Editing a nanobody against 5-formyltetrahydrofolate cyclo-ligase

Our target is 5-formyltetrahydrofolate cyclo-ligase, an enzyme of folate metabolism, from Caldimicrobium sp. The site spans a helical surface and nearby loops and strands, where hydrophobic side chains lie among lysines.

Here is the target: MSVHQEEKTKLRSLFLAKREALSEVLVKDLSCKISQEAFKFILLQGFTKLAFYMAKGKEVSLSKAIGKSFIEGKGVYLPKTWLKERRLTFHRVYSFSDFVPGPFGLLEPNPKNEEADLGSLEVIFIPGLAFDVKGYRLGYGGGFYDRVLRETSALKVGVCYSFQLVECLPVEPHDVPVDLILTEDGTIQCQKP

Our binder, a nanobody, starts as: QVQLVESGGGLVQAGGSLRLSCAASGRTFSRVAMGWFRQAQGKEREFVATIDSGDGKRYYTNSVKGRFTISRDDATNTVYLQMNSLKPEDTAIYYCAALVFFTEGEYSDEDNVLYWGQGTQVTVSS

Here is the predicted structure of the unmutated complex.
Amino acid sequence: MSVHQEEKTKLRSLFLAKREALSEVLVKDLSCKISQEAFKFILLQGFTKLAFYMAKGKEVSLSKAIGKSFIEGKGVYLPKTWLKERRLTFHRVYSFSDFVPGPFGLLEPNPKNEEADLGSLEVIFIPGLAFDVKGYRLGYGGGFYDRVLRETSALKVGVCYSFQLVECLPVEPHDVPVDLILTEDGTIQCQKP
Amino acid sequence: QVQLVESGGGLVQAGGSLRLSCAASGRTFSRVAMGWFRQAQGKEREFVATIDSGDGKRYYTNSVKGRFTISRDDATNTVYLQMNSLKPEDTAIYYCAALVFFTEGEYSDEDNVLYWGQGTQVTVSS
């Protein structure tokens, strides 16, 4: 294991503990604000093919942005988890009734639904335990989003609470940064070399 | 912009009936749950009924079961509340709502409302 992997494991425990300390009321309030900003951003940019995630635990919930996107007739895609391969595919979802139970107690798209071409998505909202100002992401360690980030042409928007934004994270050579970070304080353009 | 506009409110005698309508403008709401909430003077707004997208499963607060029926017509982008056997305690402003809804426990939670209508007054006289 690299020095970066040990450091990442320690940081994951730290940020998971900080997030778990949030009250349910605060999670709802901040998620509402972030979801409103996400939807405003979608409309401002004119995006029509959108990839979201379903919040696990005390992650930022984008459920309101998803619901409003359904109403606007946007193409909404959500992840299906492939545990053995440690990868995600994204599938079209037409309404909240279009989910099936998936692993980790999350709802997932029906696997018969149209799979997105990752090159056709315009924006992807990406969860994480932390993001740095350059857009590098600290995930849960499973590698599920790493392949998606390498393959998509979409604008990559990291989604987190403001306390999860840090100056610098350990970076591996093939880590792909996000383009923007969205918090309850607004959107942050990531620094580029 | 998205608007929900209620109509069909008014004054009715106890035991009477009213049908509320909620027209959604600009966009199709067939992909989300729709519902009705009400607020009597001096009270908090409360859940009345929700109808899910897709198969249209319906949920009601206990005090209106058997008297009120929620329905939706996705072709006209309209939600209805048929209110029969009205009682003075049904007097309130009735609000149409569009909701996020994943589980049965979420059908009545105001925190899940995406859009509210302006409200329509229903007054039931003795």

We number residues sequentially along each chain, not by an antibody scheme. Every structure and outcome here comes from computation, with nothing measured at the bench. Each candidate is made from the best design so far, the baseline, and compared with it.

1. We begin in CDR1 with R31M, which is predicted to be neutral. Arginine rests against the target's F70, Y94 and S95, and methionine trades Y94 for I71. The exchange seems to be an even one, and we keep arginine.

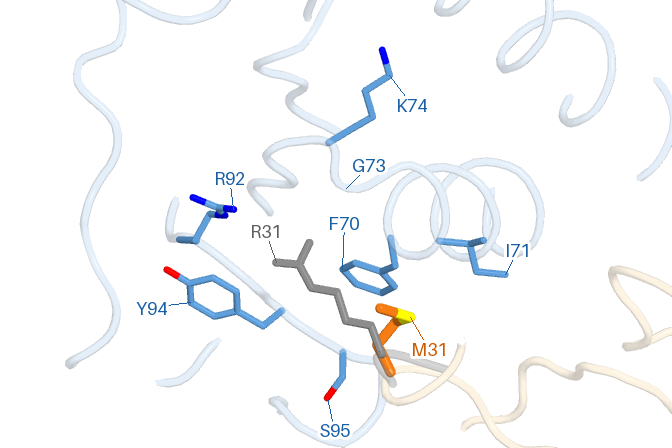
R31M is shown with the old side chain gray, the new one orange, and target residues including F70, I71, Y94 and S95 blue. Dashes in these pictures mark polar contacts in a single prediction; the description keeps to bonds found in a majority of the models.

2. S53W, in CDR2, underperforms in silico. Serine only grazes the target's S95, F96 and S97. Tryptophan settles against S97, but the binder's F102 loses touch with target F99, so the added bulk may disturb packing nearby.

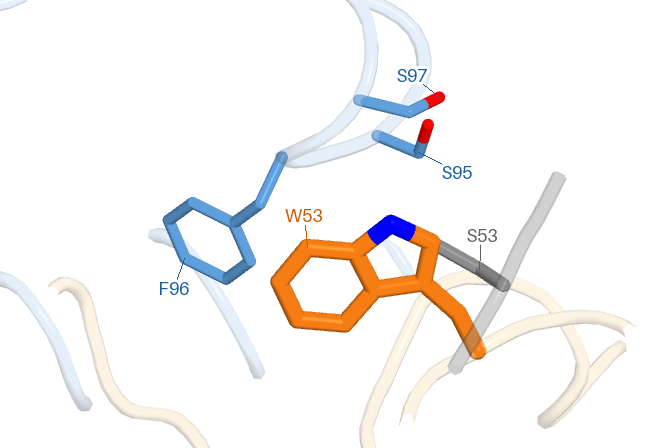
S53W is shown beside target S95, F96 and S97.

3. With L114Y, in CDR3, we expect a weaker binder. Leucine lies along the target's helix at K64, G67 and K68. Tyrosine adds I71 and a hydrogen bond to the backbone of S63, but the pose shifts. Although new contacts form elsewhere, the binder's V100 and F102 both leave target F96, which may outweigh the gains.

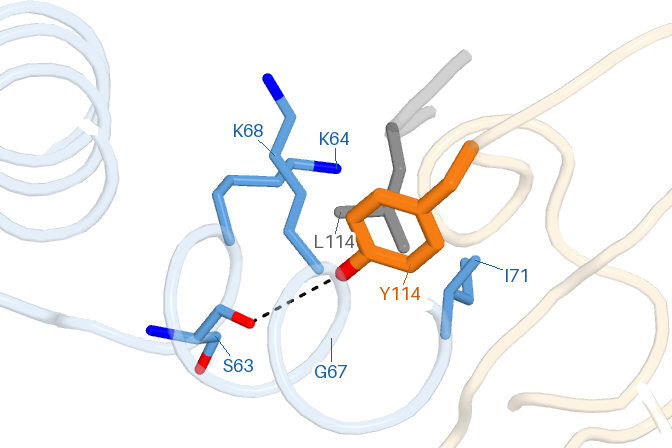
L114Y appears with target S63, K64, G67, K68 and I71.

4. T103P, also in CDR3, is predicted to be beneficial. Threonine has no lasting contact, whereas proline meets the target's S97. Elsewhere, binder D111 gains packing against target K28, and binder L114 loses target K68. Proline restricts the backbone and may steady a useful loop shape. This candidate becomes the baseline.

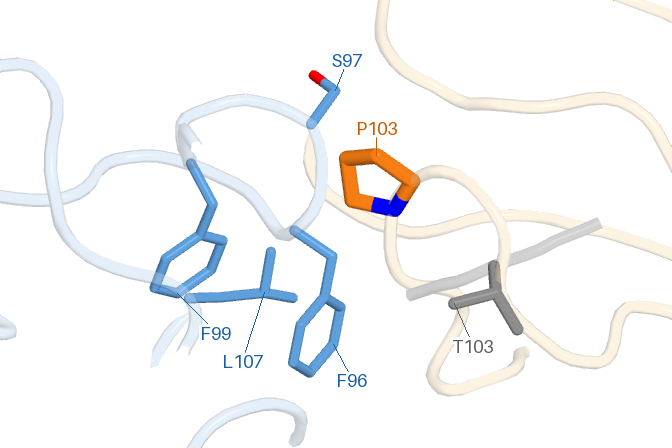
T103P is drawn with target F96, S97, F99 and L107.

5. D111Y, in CDR3, leaves binding about as likely, by the model. Aspartate forms a salt bridge with the target's K28. Tyrosine gives that up but still leans on K28, keeps the backbone hydrogen bond to K64 and adds a hydrogen bond to target D29. These changes plausibly cancel, and aspartate stays.

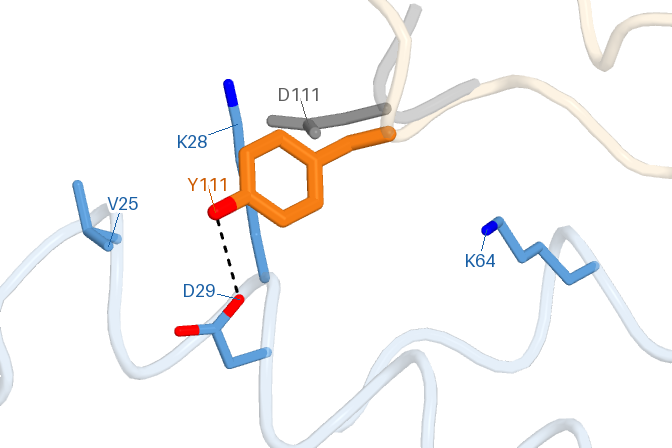
D111Y is shown among target V25, K28, D29 and K64.

6. L99W, in CDR3, is predicted to be strongly deleterious. Leucine just brushes the target's F96, and tryptophan finds no steady partner. Among other rearrangements, the binder's neighboring V100 loses target S63 and K64. Position 99 may therefore support the loop's shape, which a large ring could distort.

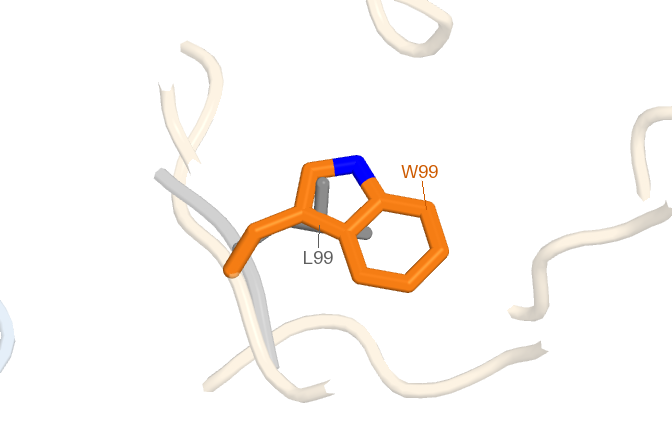
L99W is shown with no target residue close enough to draw.

7. F102W, in CDR3, performs on a par with the baseline in silico. Phenylalanine nestles among the target's M54, S63, F96, F99 and L107, a largely hydrophobic patch. Tryptophan keeps them all and adds a hydrogen bond to S63, without a net benefit. The patch appears to accept either aromatic ring, and we retain phenylalanine.

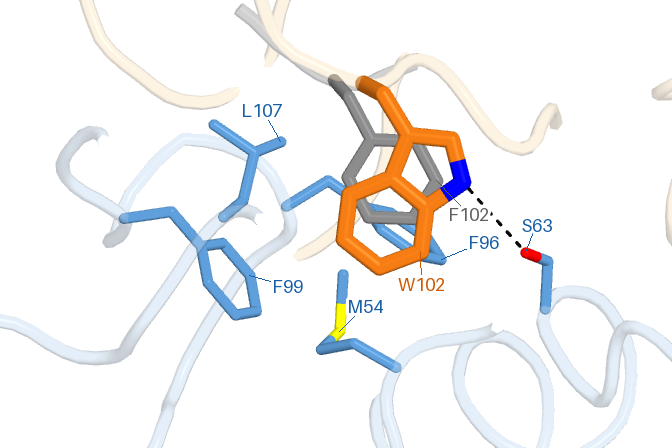
F102W appears with target M54, S63, F96, F99 and L107.

8. Back in CDR1, T28Y outperforms the baseline in silico. Threonine hardly reaches the target's I71, while tyrosine spreads over I71, E72 and G73 at the helix end. The binder's R27 loses its contacts there, including a salt bridge to E72, but the broad ring apparently more than compensates. Our baseline now carries T28Y and T103P.

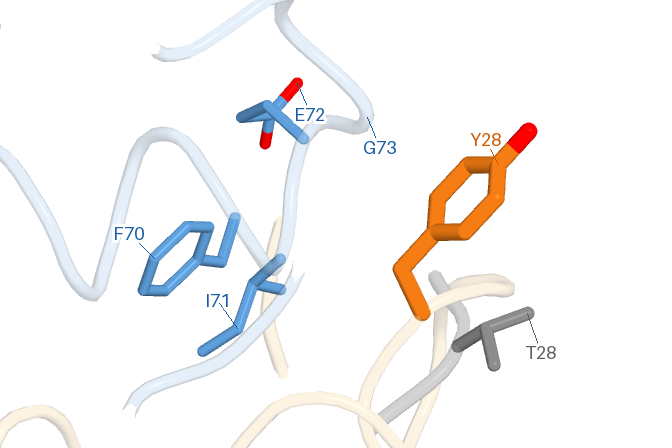
T28Y is drawn beside target F70, I71, E72 and G73.

9. F101W, in CDR3, is expected to give a weaker binder. Phenylalanine skims the target's F96, and tryptophan makes fuller contact with it. The contacts do not explain this result.

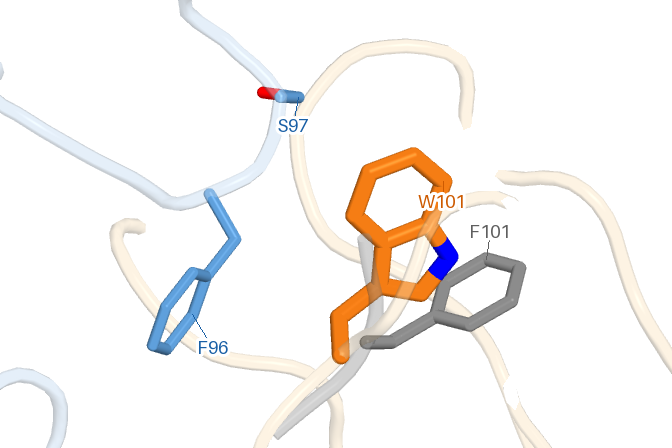
F101W is shown near target F96 and S97.

10. S53W returns on the current baseline and is again predicted to be deleterious. Serine lightly touches the target's S95 and S97, while tryptophan presses against F96 and S97. This time binder D111 loses its salt bridge to target K28. Both attempts suggest that bulk here carries a cost elsewhere.

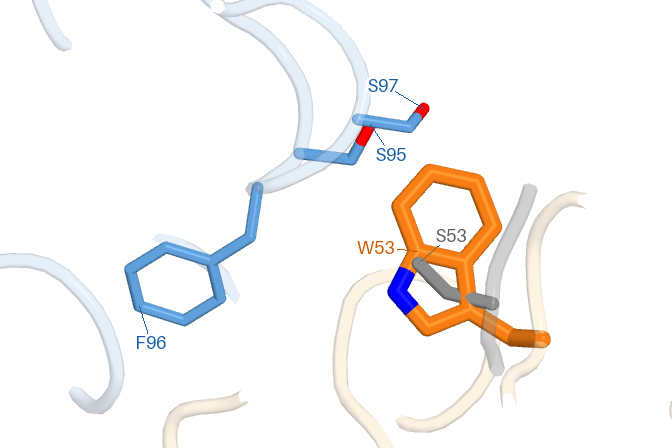
S53W appears with target S95, F96 and S97.

11. Y28N is predicted to be neutral. Tyrosine covers the target's I71, E72 and G73. Asparagine concentrates on I71, touching it and hydrogen bonding to its backbone through both main chain and side chain. Polar bonding seems able to replace the ring's coverage, but the baseline keeps tyrosine.

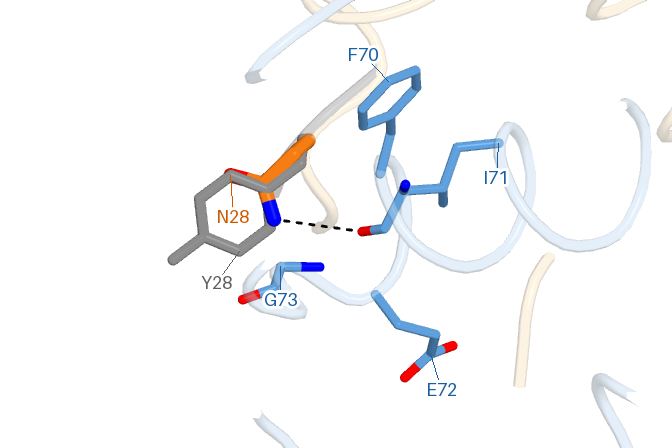
Y28N is shown beside target F70, I71, E72 and G73.

12. The L114S candidate is far less likely to bind, by the model. Leucine sits against the target's K64 and G67, and with serine the binder cannot be placed with confidence. Glycine leaves a helix surface exposed, and serine may be too small and polar to cover it.

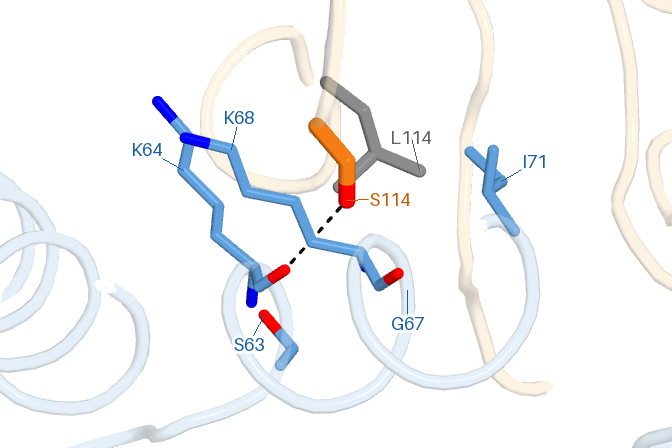
L114S is drawn with target S63, K64, G67, K68 and I71.

13. Next door in CDR3, Y115F underperforms in silico. Both rings lie against the target's K68 and I71. The missing hydroxyl seems to matter, although the contacts do not show why.

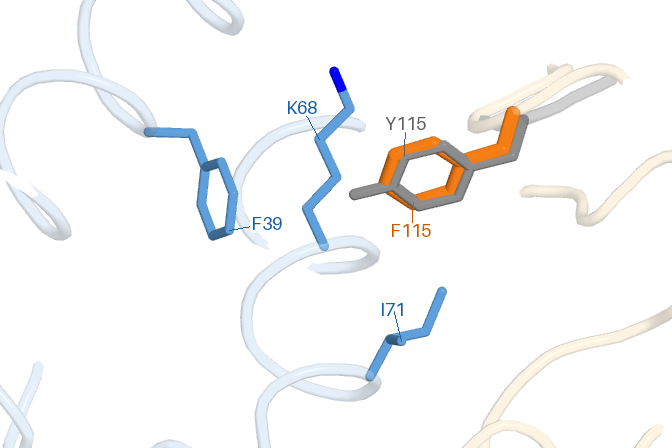
Y115F appears near target F39, K68 and I71.

14. For Y115H, the prediction is also a weaker binder. Tyrosine's packing against the target's K68 and I71 fades to a glancing touch. Histidine's smaller, more polar ring probably covers their hydrocarbon surfaces less well.

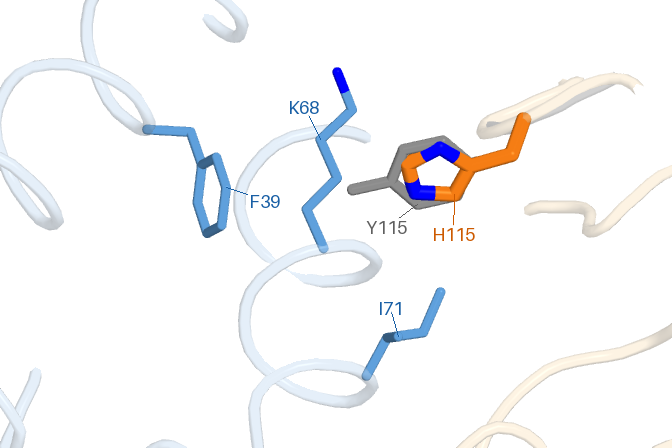
Y115H is shown near target F39, K68 and I71.

15. F102Q is predicted to be severely deleterious. Phenylalanine engages the target's M54, S63, F96, F99 and L107, while glutamine holds no stable contact. Set beside the tolerated tryptophan, this suggests that the patch needs a large hydrophobic surface.

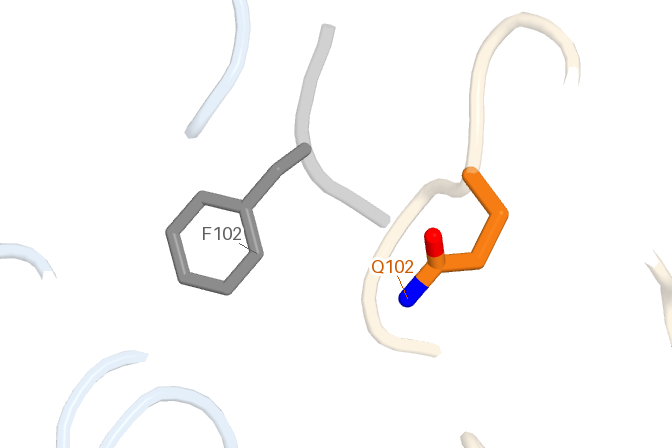
F102Q is shown with the old binder laid onto the new pose and no target residue close enough to draw.

16. P103W makes binding less likely, by the model. In the current baseline, proline only brushes the target's F96 and L107. Tryptophan rests more fully on L107, but binder V100 loses target K64. That fits the idea that proline contributes mainly through loop shape.

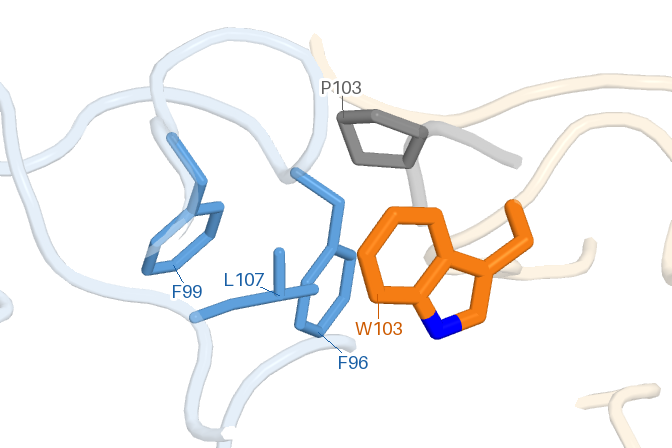
P103W is drawn with target F96, F99 and L107.

17. V32F, in CDR1, underperforms by a wide margin in silico. Valine fits against the target's F70 and I71, and phenylalanine leaves no reliable binding arrangement. Both are hydrophobic, so the likely difficulty is too little room for the ring.

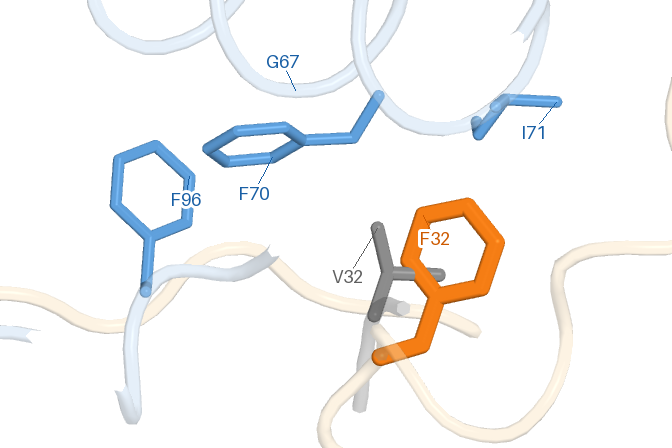
V32F appears with target G67, F70, I71 and F96.

18. P103V is expected to yield a weaker binder. Proline's light contacts with the target's F96 and L107 disappear. The binder's R31 and F101 gain contacts, but its F102 loses target M54, S63 and F96. Again, proline may be helping to position its neighbors.

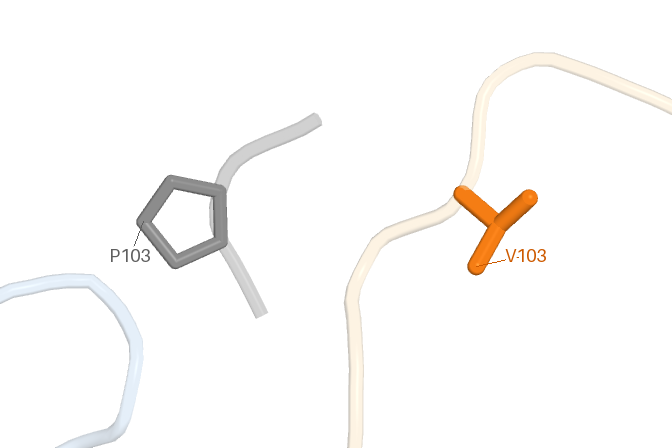
P103V is shown with the old binder overlaid on the new pose and no target residue within drawing range.

The best design overall carries T28Y and T103P, and it far outperforms the starting nanobody in silico, with a confidently predicted interface.

Its sequence is: QVQLVESGGGLVQAGGSLRLSCAASGRYFSRVAMGWFRQAQGKEREFVATIDSGDGKRYYTNSVKGRFTISRDDATNTVYLQMNSLKPEDTAIYYCAALVFFPEGEYSDEDNVLYWGQGTQVTVSS

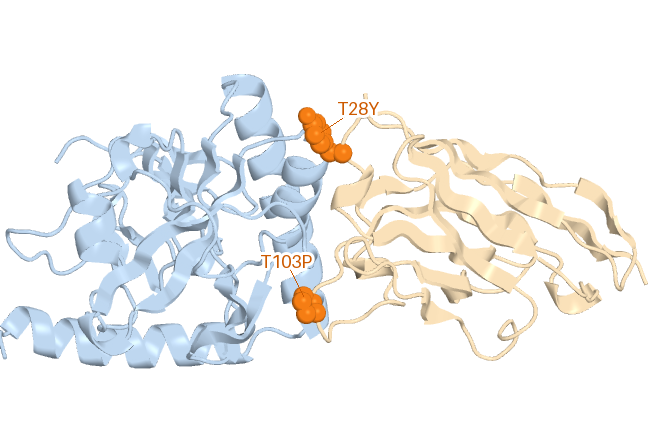
The final complex shows the target in pale blue and the binder in pale orange, with the edited side chains Y28 and P103 as orange spheres.

So what does this target want from a binder? In CDR3, the predictions favor a large aromatic at 102, phenylalanine or tryptophan, for the target patch around M54, F96, F99 and L107, with proline beside it at 103. Along the target's helix from S63 to I71, the modelled interface uses the binder's V100, L114 and Y115, and no replacement tried at 114 or 115 matches the original. The binder's D109 and D111 pair with target K28, although tyrosine serves about as well at 111.

In CDR1, the predictions favor a compact hydrophobic residue at 32, which joins binder F29 against target I71. Position 28 does best when it engages the helix end, through tyrosine's ring or asparagine's hydrogen bonds, while 31 accepts arginine or methionine.

The predictions argue against tryptophan at binder positions 53, 99, 101 and 103, phenylalanine at 32, and polar replacements such as glutamine at 102 or serine at 114. Extra contact at an edited position is often not enough, so check what happens to the rest of the interface.